Engineer: How does a small protein grip a site where exposed hydrophobic side chains lie among charged ones? The target is the outer membrane lipoprotein Blc from Caulobacteraceae.

Target sequence: MTSTPFAVVAFALALAAGSPAEPRQLPLDAANHYSGVWLELGRTPMWITDGCVAGSTTYTRLDERRVDVEDDCRKGGVDGKRKAIRGKGVIEDPGVNRRLKVSYLPFVTWRYEVVETDPAGAWFISASPDRKKVFLYARRPLPQAQLDDLAQRARRAGYAGEIEFPPARPVAP

Starting minibinder: MILLADFIKDYDRFIASLKALYLNDDKTFTVLYRDGRRERMTPEEFVEYVKKNANPESGLGDILIQYVRQNFLGEPESAQ

A model of the two together, with the target as the first chain:
């Protein structure tokens, strides 16, 4: 009986551990994100913002969790009368800093989630938890092609509705 | 009963004049003013009252109107 030599190539297949959990989103740098002026360049159409253009949100960070919020716009055109509201914000996910609850009246609060940010800090996309509302913010006006890209990113994040692009607030040279 | 906080008084004097909003059994509101006056009106009348009297340079009146529309008039938050 002849022995047959053979080469055994043993592939040690590492059993795939179950796929790693989806990577957590990186924490926001709250000092940079929740400070200064963000221009509202895109939004869900809502009656409360009807006729509002040149919108912005100004954040003032008070401490690790608290953020003063001022939302403003111009009515009827970029040179229109200013309309503003102040809210008290609380970061609901400290350490990640992506979820903000803003109280405008004691019984009226809105929740926002930052669903995507520019790595360089130039823009972000915010949405309501149920994804029925979305907002596109930037530090400076953006060209329409870039706004269209942000709208696509919002849709990939679960927003299915209309996005309007009101005229941007003029930025000082 | 809806109570209004002191932090709003400095930029909308009309809204700041309101102390409380009570829902009556007949689904009207009793509006209690900080000076002690009371007025009874429907939610629809209250919305119009706020529209006429709130500071047009403040969004606080619009927030209050949206709250009333959503919670007492069955209206959605988004544009129709």
């Amino acid at each position: 009986m002849t022995s047959t030599p053979f080469a055994v190539v043993a592939f040690a297949l590492a059993l795939a551990a179950g796929s790693p959990a989806e990577p957590r989103q990186l924490p926001l740098d709250a000092a940079n994100h929740y400070s200064g002026v963000w221009l509202e360049l895109g939004r869900t159409p809502m009656w409360i913002t009807d006729g509002c253009v040149a919108g912005s949100t100004t954040y003032t960070r008070l401490d690790e969790r608290r953020v003063d919020v001022e939302d403003d716009c111009r009515k009827g055109g970029v040179d229109g009368k200013r309309k503003a509201i102040r809210g008290k914000g609380v970061i609901e996910d400290p350490g990640v800093n992506r979820r903000l609850k803003v109280s405008y009246l004691p019984f009226v609060t809105w929740r926002y989630e930052v669903v995507e940010t520019d790595p360089a800090g130039a823009w972000f996309i915010s949405a309501s938890p149920d994804r029925k509302k979305v907002f596109l913010y930037a530090r400076r006006p953006l060209p329409q092609a870039q706004l269209d890209d942000l709208a696509q990113r919002a849709r990939r994040a679960g927003y299915a509705g209309e996005i309007e692009f009101p005229p941007a607030r003029p930025v000082a040279p | 009963m809806i109570l209004l906080a002191d932090f709003i008084k400095d930029y909308d004097r009309f809204i700041a004049s309101l102390k409380a909003l009570y829902l009556n059994d007949d689904k009207t509101f009793t509006v209690l003013y900080r000076d002690g006056r009371r007025e009874r009106m429907t939610p629809e009348e209250f919305v119009e009252y706020v529209k006429k009297n709130a500071n047009p340079e403040s969004g606080l009146g619009d927030i209050l109107i949206q709250y009333v529309r959503q919670n007492f008039l069955g209206e959605p938050e988004s544009a129709q």

Analyst: The structures and effects here are all computed predictions, with no binding measured. Each step is compared with the baseline, the best design so far.

Engineer: Y11H changes a binder loop tyrosine that rests against target Arg86. How does the variant bind?

Analyst: Far more weakly than the baseline, by prediction, with no reliable placement. Histidine's smaller ring may be a poorer partner for arginine.

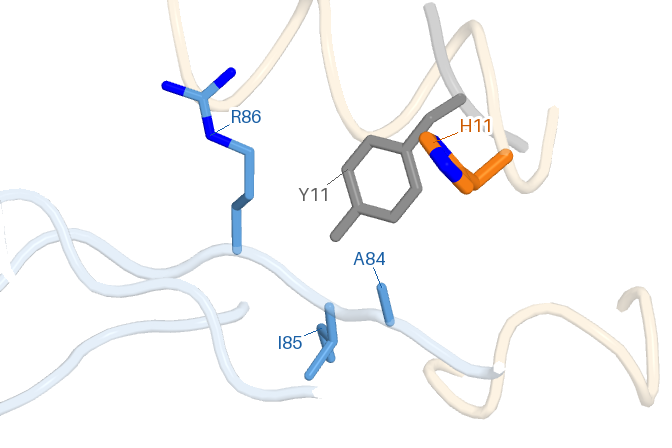
Y11H near target Ala84, Ile85 and Arg86, with the old side chain gray, the new one orange and target residues blue. The close-ups each come from a single predicted structure, whose polar contacts are dashed; the text follows the consensus of the predictions, so the two can differ.

Engineer: In the binder's second helix, Leu64 touches target Leu105 and Phe107, and Tyr67 touches Phe107 and Val108. Where does L64K/Y67V rank?

Analyst: Far below the baseline, with no dependable pose predicted. Adding charge and removing a ring could each spoil this hydrophobic contact.

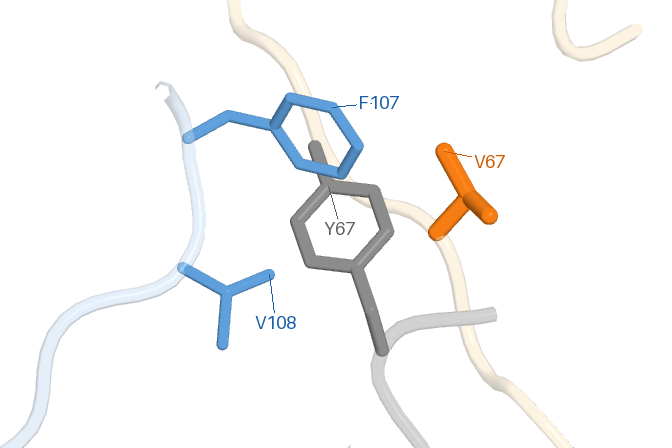
Y67V laid onto the earlier pose, beside target Phe107 and Val108.

Engineer: Ile63, on that helix, meets target Ile48, Ile85, Leu105, Val108 and Trp110. How do you rate I63W?

Analyst: Very harmful, most likely. The predicted placement becomes uncertain, perhaps because tryptophan is too bulky for such an enclosed spot.

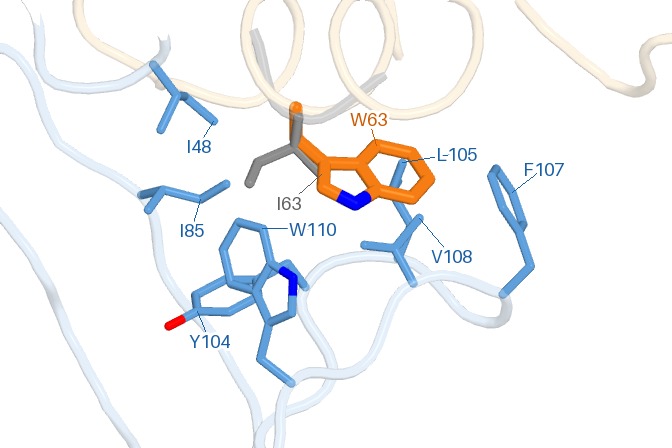
I63W laid onto the earlier pose, among target Ile48, Ile85, Leu105, Val108 and Trp110.

Engineer: Ala79, in the binder's tail, touches target Pro45 and Met46, with a backbone hydrogen bond to Pro45. How does A79K bind?

Analyst: It is predicted to bind far more tightly and becomes the baseline. Lys79 keeps those contacts, reaches target Trp47 and forms a salt bridge with Asp50, plausibly anchoring the tail. Binder Glu77 gains a backbone hydrogen bond to Trp47, while binder Gln66 and Arg69 lose touch with it.

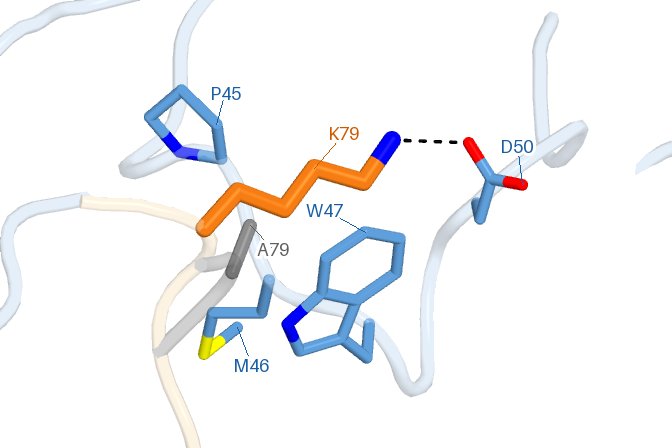
A79K with target Pro45, Met46, Trp47 and Asp50.

Engineer: Binder Gln66 touches target Ile48, and Glu77 has that backbone bond plus a salt bridge to target Lys133. Where does Q66N/E77D rank?

Analyst: Below the baseline in the predictions. Both shorter residues keep their partners, so the contacts don't explain the drop.

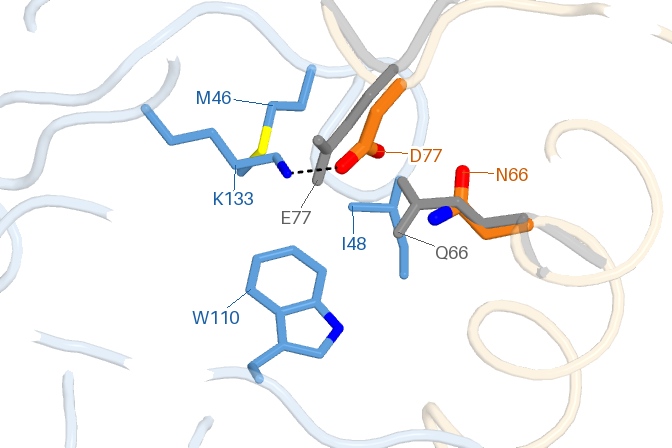
Q66N/E77D near target Ile48 and Lys133, with the old binder laid onto the new pose.

Engineer: L64I/E77K alters the binder leucine against target Leu105 and Phe107, and the acid paired with Lys133. Your rating?

Analyst: Harmful, the predictions suggest. The pose shifts, Ile64 misses Phe107, and Lys77 touches target Met46 and Trp47 without the salt bridge or backbone bond. Binder Lys79 also loses its bond to Pro45. Charge reversal and altered branching could both contribute.

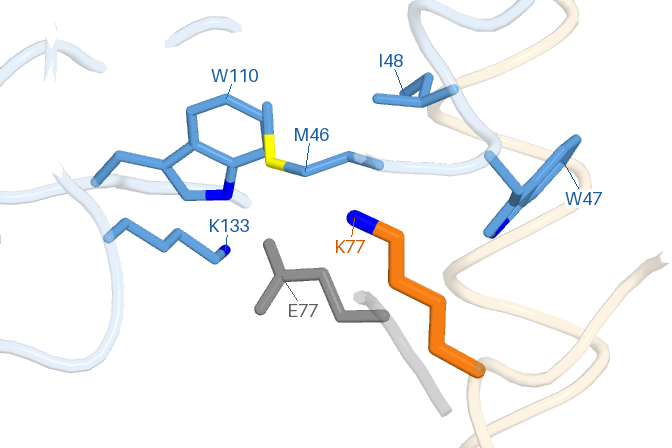
E77K near target Met46, Trp47 and Lys133.

Engineer: How does Q66N bind on its own, shortening the glutamine against target Ile48?

Analyst: Much more weakly, by prediction, and without a settled pose. Asparagine's shorter reach and poorer helix propensity may matter, though why it fares less badly alongside E77D is unclear.

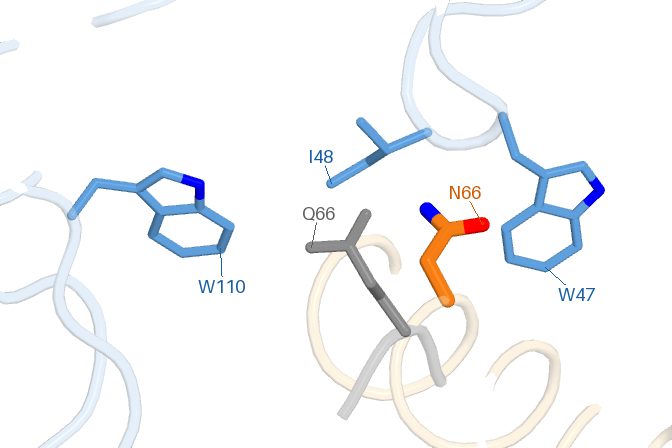
Q66N near target Trp47, Ile48 and Trp110.

Engineer: L3F/Q66F changes that same glutamine and a first-strand leucine with no lasting target contact. Where does it rank?

Analyst: About level in the predictions, so the baseline stays. Phe3 remains off the interface, while Phe66 meets target Ile48 and Trp110. Binder Ile63 gains Trp110 but loses Leu105, and binder Asp62 loses Ile48, so gains and losses may cancel.

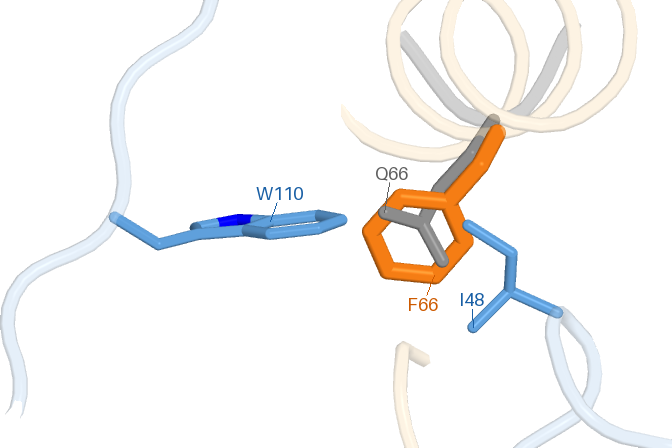
Q66F with target Ile48 and Trp110.

Engineer: How do you rate L64Y, at the leucine touching target Leu105 and Phe107?

Analyst: Very harmful, most likely, as no convincing complex is predicted. A large ring with a hydroxyl may not fit where leucine does.

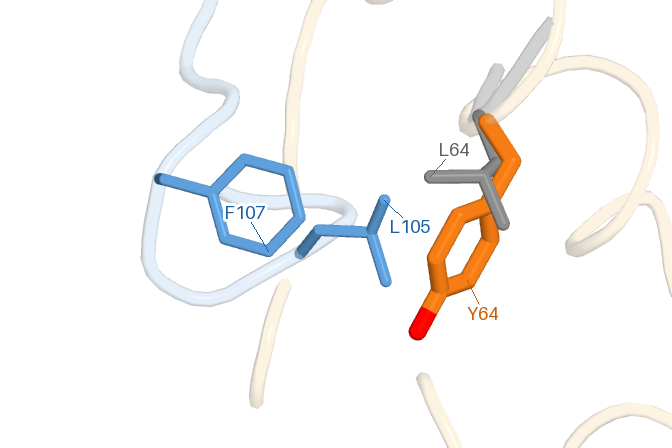
L64Y laid onto the earlier pose, beside target Leu105 and Phe107.

Engineer: Q66L/Y67L replaces the binder's glutamine against target Ile48 and its tyrosine against Phe107 and Val108. How does it bind?

Analyst: Predicted binding is far weaker. Leu66 keeps Ile48, but Leu67 holds only Val108, and binder Ile63 trades Leu105 for Trp110. Losing the aromatic contact with Phe107 is a plausible cause, though neither mutation is isolated.

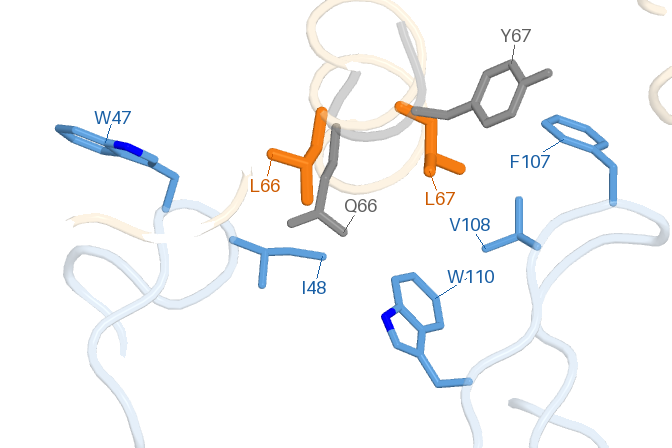
Q66L/Y67L near target Ile48, Phe107 and Val108.

Engineer: Binder loop residue Glu57 makes a backbone hydrogen bond with target Ala84. Where does E57R rank?

Analyst: Far below the baseline, with the predicted pose in doubt. Arginine could make the same backbone bond, so repulsion from nearby target Arg82 and Lys83 seems a likelier cause.

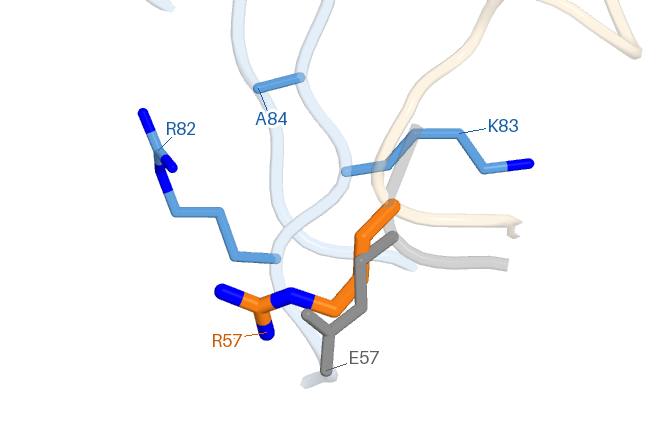
E57R laid onto the earlier pose, near target Arg82, Lys83 and Ala84.

Engineer: Phe46, in the binder's first helix, has no steady contact with the target. Your rating for F46L?

Analyst: Beneficial, according to the predictions, and it joins the baseline. Leu46 makes no steady contact either, so any explanation, such as better packing within the binder, is a guess.

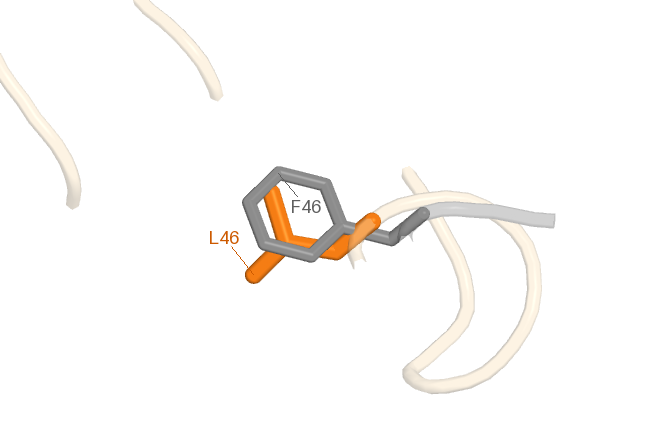
F46L, with no target residue close enough to be drawn.

Engineer: In the tail, Glu75 has no persistent target contact, and Ser78 only grazes target residues Thr44 through Trp47 and Lys132. How does E75I/S78I bind?

Analyst: More tightly, by prediction, and both mutations carry forward. Ile75 stays clear, while Ile78 settles against Thr44, Lys132 and Lys133. It may be using the lysines' hydrocarbon stems, but the credit belongs to the pair.

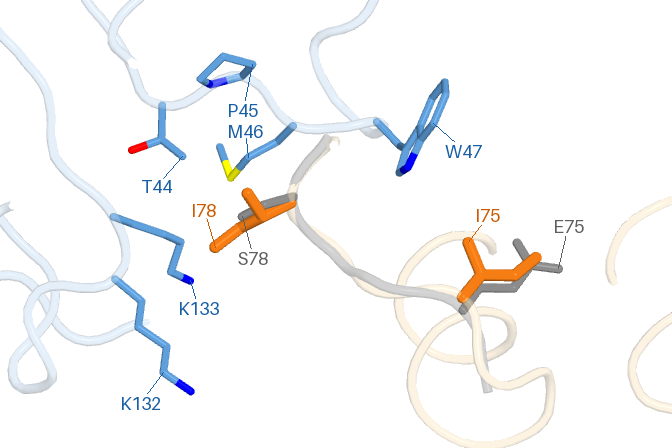
E75I/S78I near target Thr44, Lys132 and Lys133.

Engineer: R13Y/E57D changes a binder loop arginine without steady target contact and the glutamate bonded to target Ala84. Where does it rank?

Analyst: Roughly level with the baseline in the predictions, and it isn't kept. Tyr13 finds no partner, and Asp57 preserves the backbone bond.

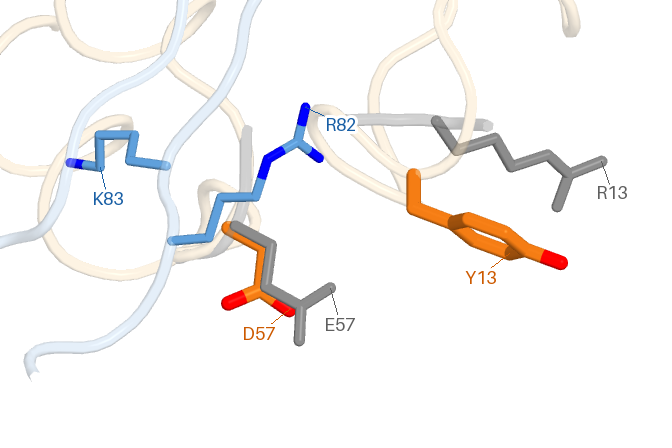
R13Y/E57D, with target Arg82 and Lys83.

Engineer: And your rating for E57D alone, at that same link to Ala84?

Analyst: Neutral, most likely, leaving the baseline unchanged. The predicted bond persists. Set beside E57R, this suggests that charge matters more than the acid's length.

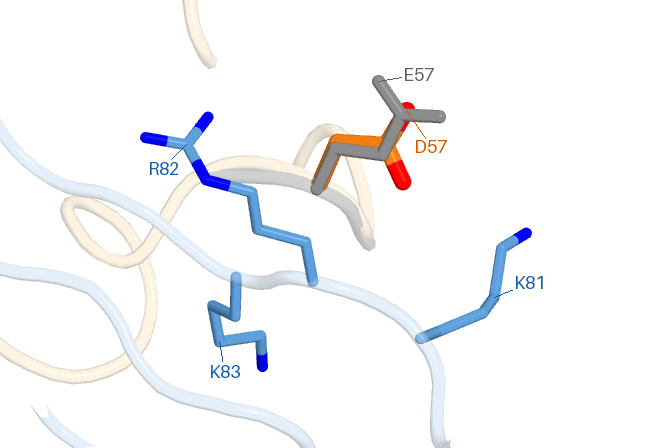
E57D near target Lys81, Arg82 and Lys83.

Engineer: Binder Glu77 lies along target Lys133, forms a salt bridge with it and bonds to Trp47's backbone. How does E77D bind alone?

Analyst: Much as the baseline does, by prediction, so Glu77 stays. Aspartate loses the packing against Lys133 but keeps the bridge and backbone bond, which seem sufficient.

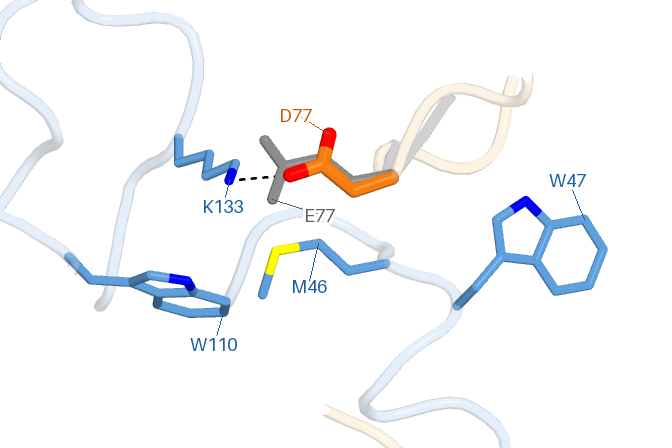
E77D near target Met46, Trp47 and Lys133.

Engineer: Binder Leu64 now touches just target Phe107. Where does L64P rank?

Analyst: Far below the baseline, with no trustworthy pose predicted. Proline lacks a backbone amide hydrogen and probably distorts the helix facing the target.

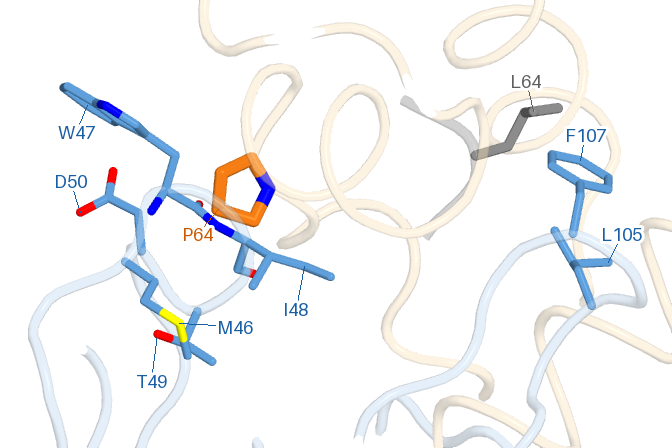
L64P laid onto the earlier pose, with target residues including Leu105 and Phe107.

Engineer: Which design comes out best overall?

Analyst: F46L/E75I/S78I/A79K, predicted to bind far better than the start, with a confidently modelled interface.

Final sequence: MILLADFIKDYDRFIASLKALYLNDDKTFTVLYRDGRRERMTPEELVEYVKKNANPESGLGDILIQYVRQNFLGIPEIKQ

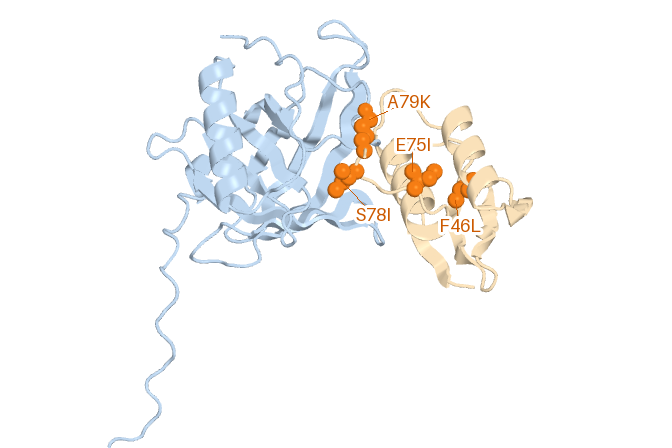
The final complex, with the target pale blue, the binder pale orange and side chains that differ from the start as orange spheres.

Engineer: What does this target want from a binder?

Analyst: The predictions favor a helix carrying Leu60, Ile63, Leu64 and Tyr67 against the hydrophobic patch of target Ile48, Ile85, Leu105, Phe107 and Val108. Binder position 66 accepts glutamine, and apparently phenylalanine.

Around that patch they favor complementary charges: an acid at binder 57 near target Arg82 and Lys83, Asp62 against Lys83, an acid at 77 for Lys133, and Lys79 for Asp50. Backbone bonds to target Ala84, Trp47 and Pro45 hold the edges. Binder Leu46 is favored too, as is the pair of Ile75 and Ile78, the latter against target Thr44, Lys132 and Lys133.

They disfavor histidine at binder 11, arginine at 57, tryptophan at 63, tyrosine or proline at 64, and asparagine at 66. Lysine at 64 or 77, isoleucine at 64 and smaller residues at 67 also look risky, though those appear only in paired mutations.